# An antibody Fv against a DUF2958 domain protein

The starting design was an antibody Fv modelled against a DUF2958 domain-containing protein from Acidobacteriota. Every structure and effect described here came from computation, and none was confirmed by experiment.

Target sequence: MQLLTGELRASIPRLYSQEHVRLDERIVHAKFFFPAGNWTWFVTEGEEEDRDYRMFGFVIGFEEEWGYFSLNELESISAHGWTVERDIHFEPGKFADVIESFRKERGL

Starting Fv: VH: QVQLKESGPGILQPSQTLSLTCSFSGFSFLKGFMGFSWIRQPSGKGLEWLAHIRWDNKEYYNPSLKSRLKISKDTSNNQVFLKITSVDTADTATYYCVQRTGAYWGQGTSVTVSS VL: DIVLTQSPGSLAVSLGQRATISCRASESVLGFAFDSLHWYQQKPGQPPKLLIYRASIRQSGIPDRFSGSGSRTDFTLTINPVEADDVATYYCQQSLDGRSTFGAGTKLEIK

Predicted complex (target, then binder):
């Protein structure tokens, strides 16, 4: 499936545009997940970079970490016929609210 | 399935630099998001975390050893490295490489610093 | 740094009974989404093996008789029922904010 639609490219704020906004107040615009690996990526900022798209957001895997990652990195993930997917039901919202809902869905 | 193997000098003398290599094989399906740690364990003692390198290359170090440690990785050659400068006998331990996408541990490599 | 205090240092448990191991952190290990607290089993001559990560999630291939609970500063590993293969030393680890510390370990024996 297409991870980064034209609509998302147009709506996601550029990298570094929210330096003075607290992380928990930043808007999450997209959620990607890997069905086979229990990994989730929440995107708050992004920008075209050469033949790639560089993002900043919150990564939940073995650890939870704010950081940078790219569309090419996400598209390279494949195991046993599974690939990274975009949550088509995800609605943009403040990180604090998004993460609270994520925790509730998983009984945390 | 990811496998990790540590290699090092086995024995070295005080004041030398310890260089460790972790070679990994098999591919994690998350290879662009692999993070690695070095952890050591003196014989009969507990585990001591030394350093971590994130998938995005950010580095973290044990504060009590920070000035002596350098972690790095070369994921294109499936390797992670640790250097420890100015070793002494307290650095004698088994050294482990750990891939944290699934907490996969190597078998460890024994290092002895003899006077 | 966050200090992890494990208790007891050792315990002996009869086969088929419950073992409970405590790990207390000097500061909360709760991140935005979960507690960054992990449990390992180590047998002599072997590397540690991950049992539980993020306080309560069982690693793939780990029997359901291993479970983790707790939050923020107080965590528990429960082994129920204890089997002979469970003789080992158990460690907790925190990894909040990229740095890490380990507990001193708890040795489990069969009595």
């Amino acid at each position: 499936m297409q991870l980064l639609t034209g609509e998302l490219r147009a709506s996601i704020p550029r990298l570094y545009s929210q330096e003075h906004v607290r992380l928990d107040e930043r808007i999450v615009h997209a959620k990607f997940f890997f069905p086979a690996g229990n990994w989730t990526w929440f995107v708050t900022e992004g920008e075209e970079e050469d033949r790639d798209y560089r993002m900043f957001g919150f990564v939940i895997g073995f650890e939870e970490e704010w950081g940078y990652f790219s569309l090419n990195e996400l598209e390279s993930i494949s195991a046993h016929g599974w690939t990274v997917e975009r949550d088509i039901h995800f609605e943009p919202g403040k990180f604090a609210d998004v993460i609270e809902s994520f925790r509730k869905e998983r009984g945390l | 399935q990811v496998q990790l193997k540590e290699s090092g000098p086995g024995i070295l003398q005080p004041s030398q630099t310890l260089s460790l290599t972790c070679s990994f094989s098999g591919f994690s399906f998350l290879k662009g998001f692999m993070g690695f740690s070095w952890i050591r364990q003196p014989s009969g003692k507990g585990l001591e975390w030394l350093a971590h390198i994130r998938w995005d290359n950010k580095e973290y170090y044990n504060p009590s050893l920070k000035s002596r440690l350098k972690i790095s990785k070369d994921t294109s050659n499936n390797q992670v490295f640790l250097k420890i400068t100015s070793v002494d006998t307290a650095d004698t331990a088994t050294y482990y490489c750990v891939q944290r996408t699934g907490a996969y541990w190597g078998q460890g490599t024994s290092v002895t610093v003899s006077s | 740094d966050i200090v992890l205090t494990q208790s007891p240092g050792s315990l002996a448990v009869s086969l088929g009974q419950r073992a409970t191991i405590s790990c207390r952190a000097s500061e909360s290990v709760l991140g935005f989404a979960f507690d960054s607290l992990h449990w390992y089993q180590q047998k002599p001559g072997q590397p540690p093996k991950l049992l539980i990560y993020r306080a309560s999630i069982r690693q793939s291939g780990i029997p359901d008789r291993f479970s983790g609970s707790g939050s923020r500063t107080d965590f528990t590993l429960t082994i129920n029922p204890v089997e002979a293969d469970d003789v080992a030393t158990y460690y907790c680890q925190q990894s909040l904010d990229g740095r890490s510390t380990f507990g001193a370990g708890t040795k489990l024996e069969i009595k």

Residues are numbered sequentially along each chain, without an antibody numbering scheme. Binder residues carry a VH or VL prefix, and unprefixed residues belong to the target.

The Fv sat across two hydrophobic patches and the loop running from G61 to E63. In CDR-H1, VH F29, VH L30 and VH F33 covered the patch around W39, W41 and I77. In CDR-L1, VL F32, VL A33 and VL F34 covered the patch around F58, I60 and F95, and their backbone hydrogen-bonded to E64. VL H38, VL L50 and VL Y53 gathered around F62, while VH R100 and VH R54 formed salt bridges with E63 and E65, respectively.

Each design was compared with the reference, meaning the best design up to that point.

## CDR-L1 and CDR-H2 on either side of the acidic stretch

VL G31S was predicted to impair binding severely. The glycine had only grazed E64, yet with serine the complex could no longer be modelled with confidence. Glycine tolerates backbone angles that other residues resist, so it may have helped shape the neighbouring stretch that held E64.

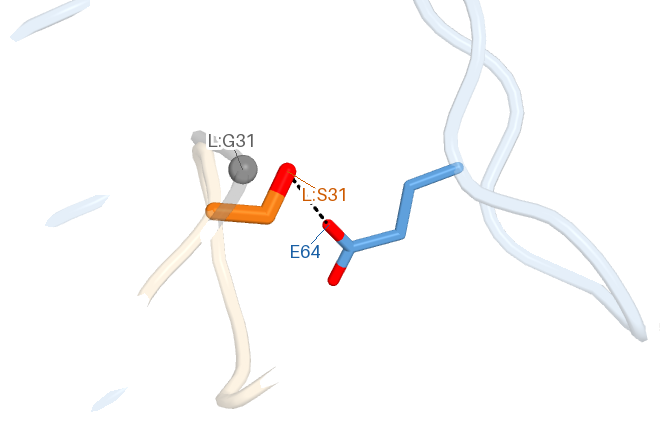
VL G31S beside E64, with the old side chain in gray, the new one in orange and the target in blue. These views use one predicted model apiece and draw its polar contacts as dashes; the description keeps to bonds found in a majority of the models.

VH W55R + VL F32L was predicted to improve binding, and this design became the reference. The VH tryptophan had lain against V59, G67 and Y68 and hydrogen-bonded to E65. Arginine instead bonded to the Y68 backbone and formed a salt bridge with E73, a natural pairing on so acidic a surface. The VL leucine kept the phenylalanine's contacts with F58, F95 and E64 and added a backbone hydrogen bond to R103. Nearby, VL I57 reached N38 and VL A33 lost I99. This design alone could not divide the credit between the mutations.

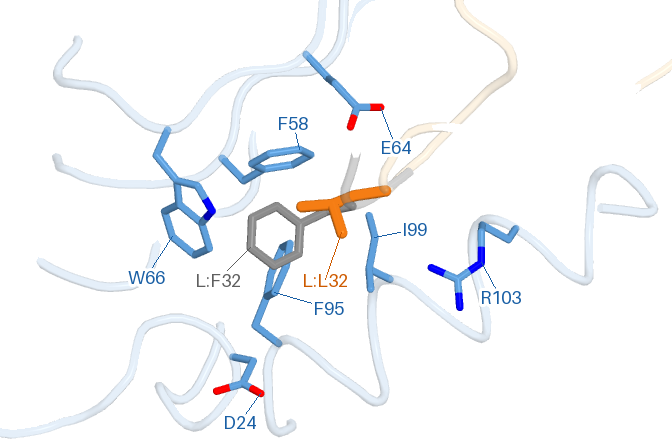
VL F32L among target residues including F58, E64, F95 and R103.

With VL A33H, predicted binding fell sharply. The alanine had nestled against I60 and F102 while its backbone bonded to E64. The histidine design gave no reliable arrangement to inspect, but a bulky, polar ring was probably too much for that close hydrophobic fit.

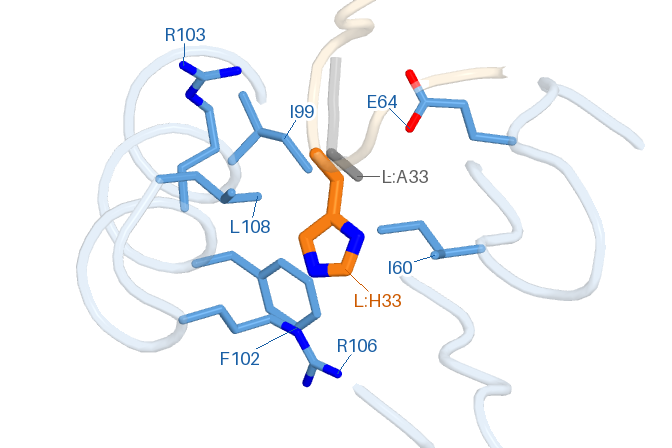
VL A33H with I60, E64, F102 and neighbouring target residues.

## CDR-L2, CDR-H3 and CDR-H1 around W39 and F62

VL I57R was predicted to impair binding. Isoleucine had rested on N38, whereas arginine hardly reached it, and a new contact between VH M34 and W39 did not compensate. A compact, branched side chain seemed to suit this edge better than a long, charged one.

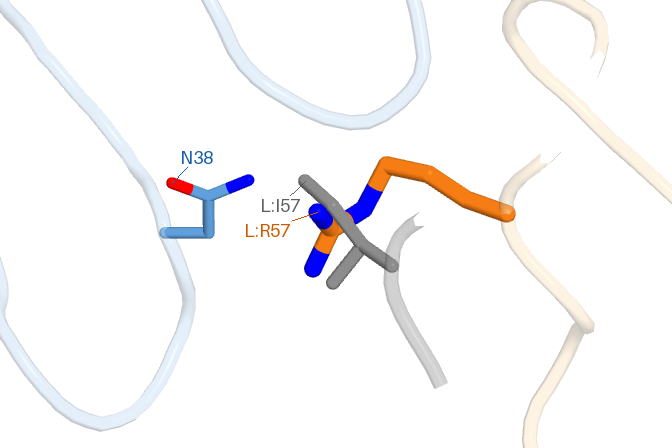
VL I57R next to N38.

Predicted binding improved with VH R100I, which was carried forward into the reference. The arginine's salt bridge with E63 disappeared, but isoleucine still lay against that glutamate, and VH F33 gained contact with E73. The contacts did not fully explain the gain. One possibility is that burying the arginine cost more in lost hydration than its salt bridge repaid.

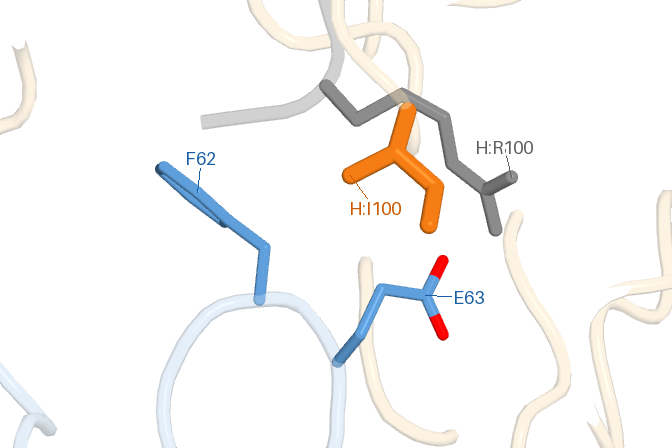
VH R100I beside F62 and E63.

VH L30Y weakened the predicted interaction. Tyrosine met W39 just as leucine had, but VH F33 lost its contacts with E73 and L74. The rigid ring may have displaced CDR-H1 without gaining anything of its own.

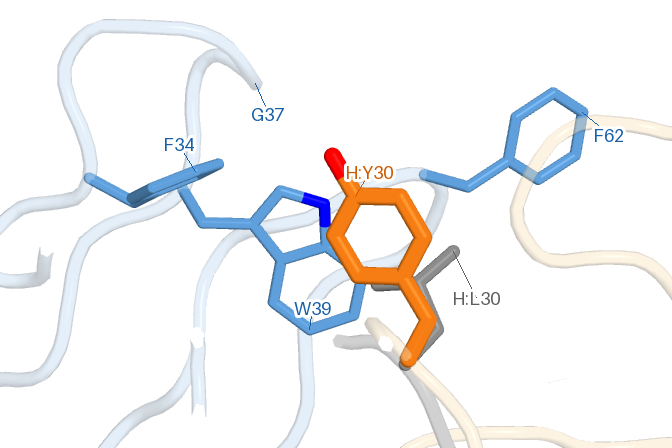
VH L30Y near F34, G37, W39 and F62.

VL R54S was also predicted to impair binding. The arginine had hydrogen-bonded to the backbone of N38 and G61, whereas serine only brushed F62, and VL F34 lost its side-chain contact with E64. The mutation removed a positive charge from the vicinity of R106, but the backbone bonds were apparently worth more than that relief.

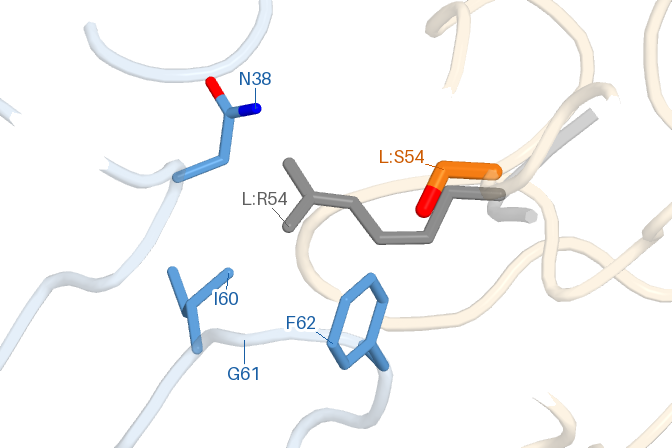
VL R54S with N38, I60, G61 and F62.

## The CDR-H1 and CDR-L1 loops

For VL G31I, the prediction was a large loss of binding. The glycine's glancing contact with E64 gave way to a complex with no dependable placement. A β-branched residue restricts the backbone, which fitted the idea that this loop needed glycine's freedom.

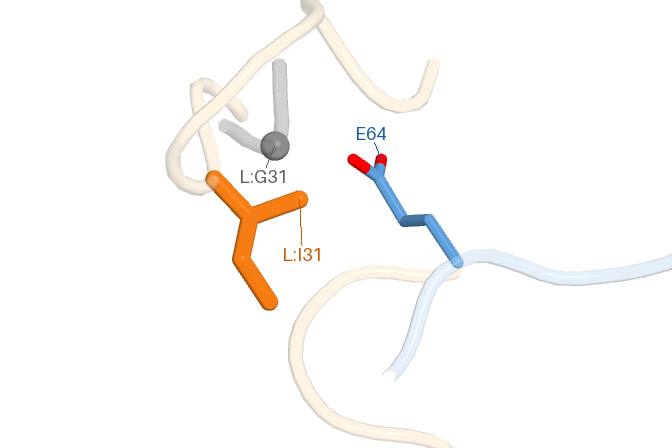
VL G31I beside E64.

VL G31K was predicted to impair binding too, though less drastically. Lysine lay along E64 and hydrogen-bonded to its backbone, making more contact than glycine had. Those interactions may have offset part of the cost of replacing glycine, but all three substitutions pointed to loop shape mattering more than added contact.

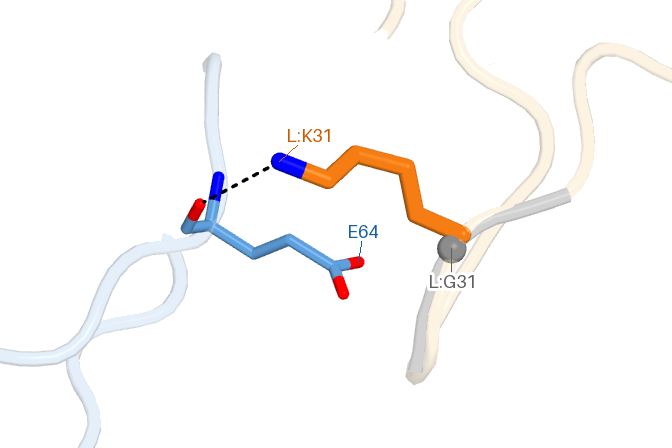
VL G31K beside E64.

The combination VH L30P + VL L32G was predicted to impair binding greatly. Proline left W39 for E73 and I77. Glycine kept the backbone bonds to E64 and R103 but had no side chain to offer F58 and F95. CDR-H2 also rearranged, with VH R55 trading its salt bridge to E73 for one to E65. Losing hydrophobic contact on both patches was a plausible cause, although neither mutation was tested alone.

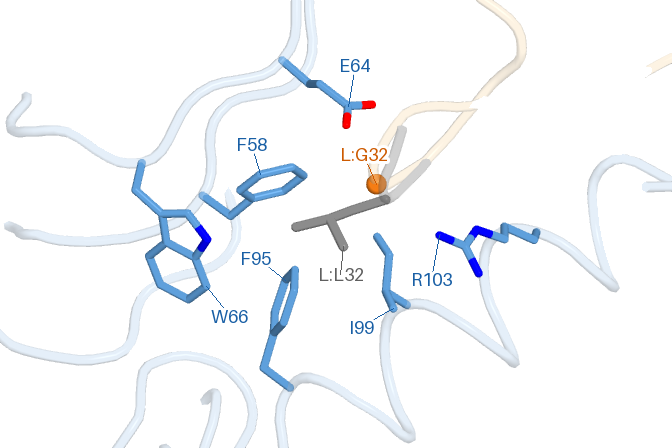
VL L32G among target residues including F58, E64, F95 and R103.

## The VH face from W39 to E73

VH R55F lowered predicted binding. Phenylalanine settled against E65, W66 and G67, giving up the arginine's bonds to the Y68 backbone and E73. The effect spread to CDR-H1, where VH F29 lost F34, and VH F33 lost E73 and L74 while gaining V59.

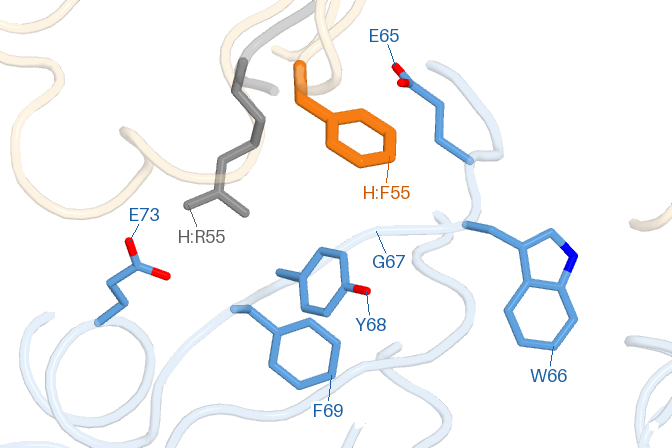
VH R55F alongside E65, W66, G67, Y68 and E73.

VH L30M left predicted binding essentially unchanged, so leucine stayed. Methionine kept the W39 contact and also reached W41 and I77. The position seemed to accept a flexible aliphatic side chain more readily than tyrosine, but the extra reach brought no evident benefit.

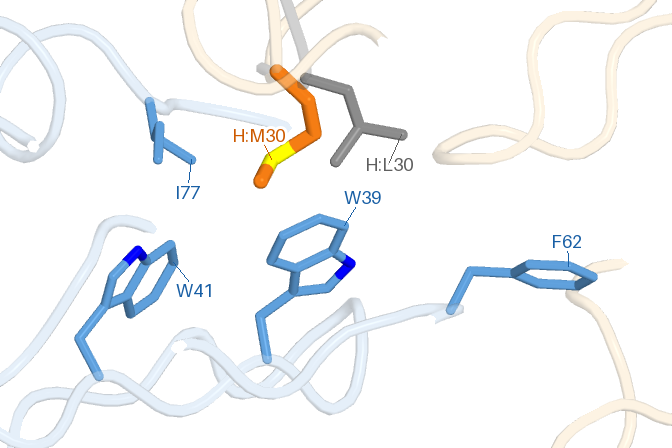
VH L30M with W39, W41, F62 and I77.

The reversion VH R55W was predicted to impair binding. Tryptophan returned to V59, G67 and Y68, and the arginine's polar bonds were lost. New contacts from VH H52 to E63 and from VH R54 to E65 did not make up the difference. Because VL L32 stayed in place, this design showed that the arginine contributed in its own right, at least in this background. The separate value of VL F32L remained unknown.

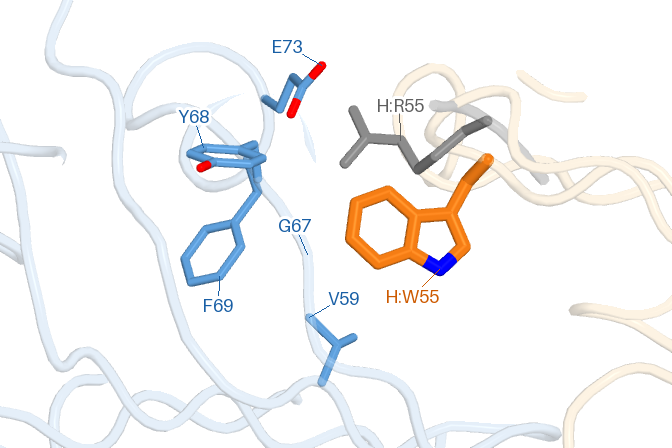
VH R55W near V59, G67, Y68 and E73.

A steep drop in predicted binding followed VH R55L. Leucine found no stable contact with the target, and CDR-H1 again lost its hold on F34, E73 and L74. Taken together, the substitutions suggested that arginine anchored this side through Y68 and E73. Aromatic rings found a partial substitute in the nearby strand, while leucine found none.

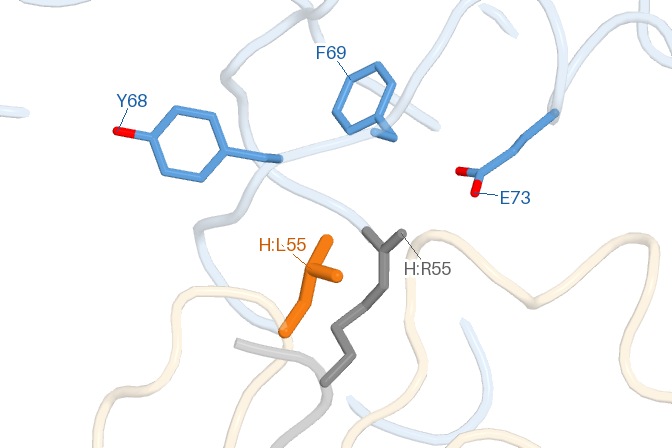
VH R55L facing Y68, F69 and E73.

## Around E63 and CDR-L3

VH G35S was predicted to improve binding and joined the reference. Glycine had made no consistent contact, whereas serine hydrogen-bonded to E63. VH H52 also bonded to E63, and VH R54 formed a salt bridge with it. This network probably satisfied a carboxylate that had lost its partner at VH 100. It apparently outweighed the approach of VH D56 to the like-charged E65, the loss of the contact between VH F33 and L74, and the loss of the VL F34 backbone bond to E64.

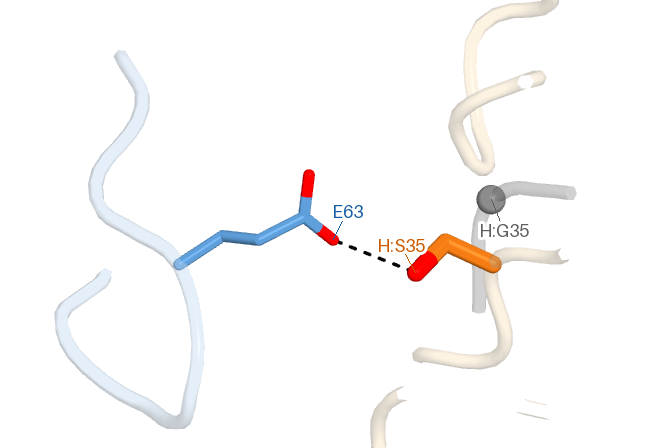
VH G35S beside E63.

VL R99L made no appreciable difference to predicted binding and was not kept. Neither arginine nor leucine engaged the target consistently from this CDR-L3 position, so the change in charge had little to act on.

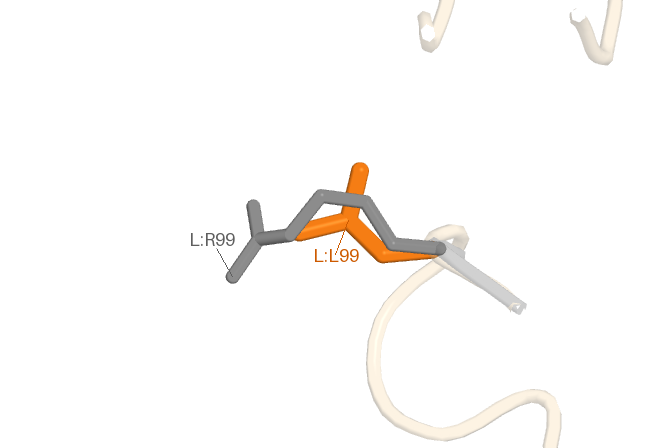
VL R99L, with no target residue close enough to be drawn.

## The resulting complex

The best design overall carried VH G35S + VH W55R + VH R100I + VL F32L. Its interface was modelled with confidence, and it was predicted to bind far better than the starting Fv.

Final Fv: VH: QVQLKESGPGILQPSQTLSLTCSFSGFSFLKGFMSFSWIRQPSGKGLEWLAHIRRDNKEYYNPSLKSRLKISKDTSNNQVFLKITSVDTADTATYYCVQITGAYWGQGTSVTVSS VL: DIVLTQSPGSLAVSLGQRATISCRASESVLGLAFDSLHWYQQKPGQPPKLLIYRASIRQSGIPDRFSGSGSRTDFTLTINPVEADDVATYYCQQSLDGRSTFGAGTKLEIK

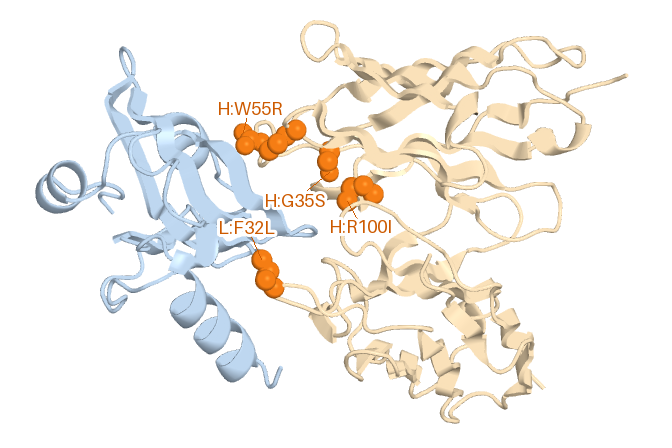
The whole final complex, with the target in pale blue, the binder in pale orange and the side chains that differ from the start as orange spheres.

## What this target wants

The predictions favored hydrophobic cover on both patches. On the W39 side, that meant leucine or methionine at VH 30, alongside VH F29 and VH F33, which were never varied. On the F58 side, it meant a hydrophobic residue such as leucine at VL 32, a small alanine at VL 33 and glycine at VL 31, with the loop backbone bonded to E64. Isoleucine suited VH 100, where it finally rested on F62, and VL 57 beside N38.

Between and around the patches, the predictions favored well-placed hydrogen-bond donors. These were arginine at VH 55 for E73 and the Y68 backbone, arginine at VL 54 for the N38 and G61 backbone, and serine at VH 35 for E63, supported by VH H52 and VH R54.

They argued against replacing VL G31, crowding VL 33, putting tyrosine at VH 30, shortening VL R54 or making VH 55 hydrophobic. Positive charge was not a general answer to this acidic target, since isoleucine was preferred to arginine at both VH 100 and VL 57.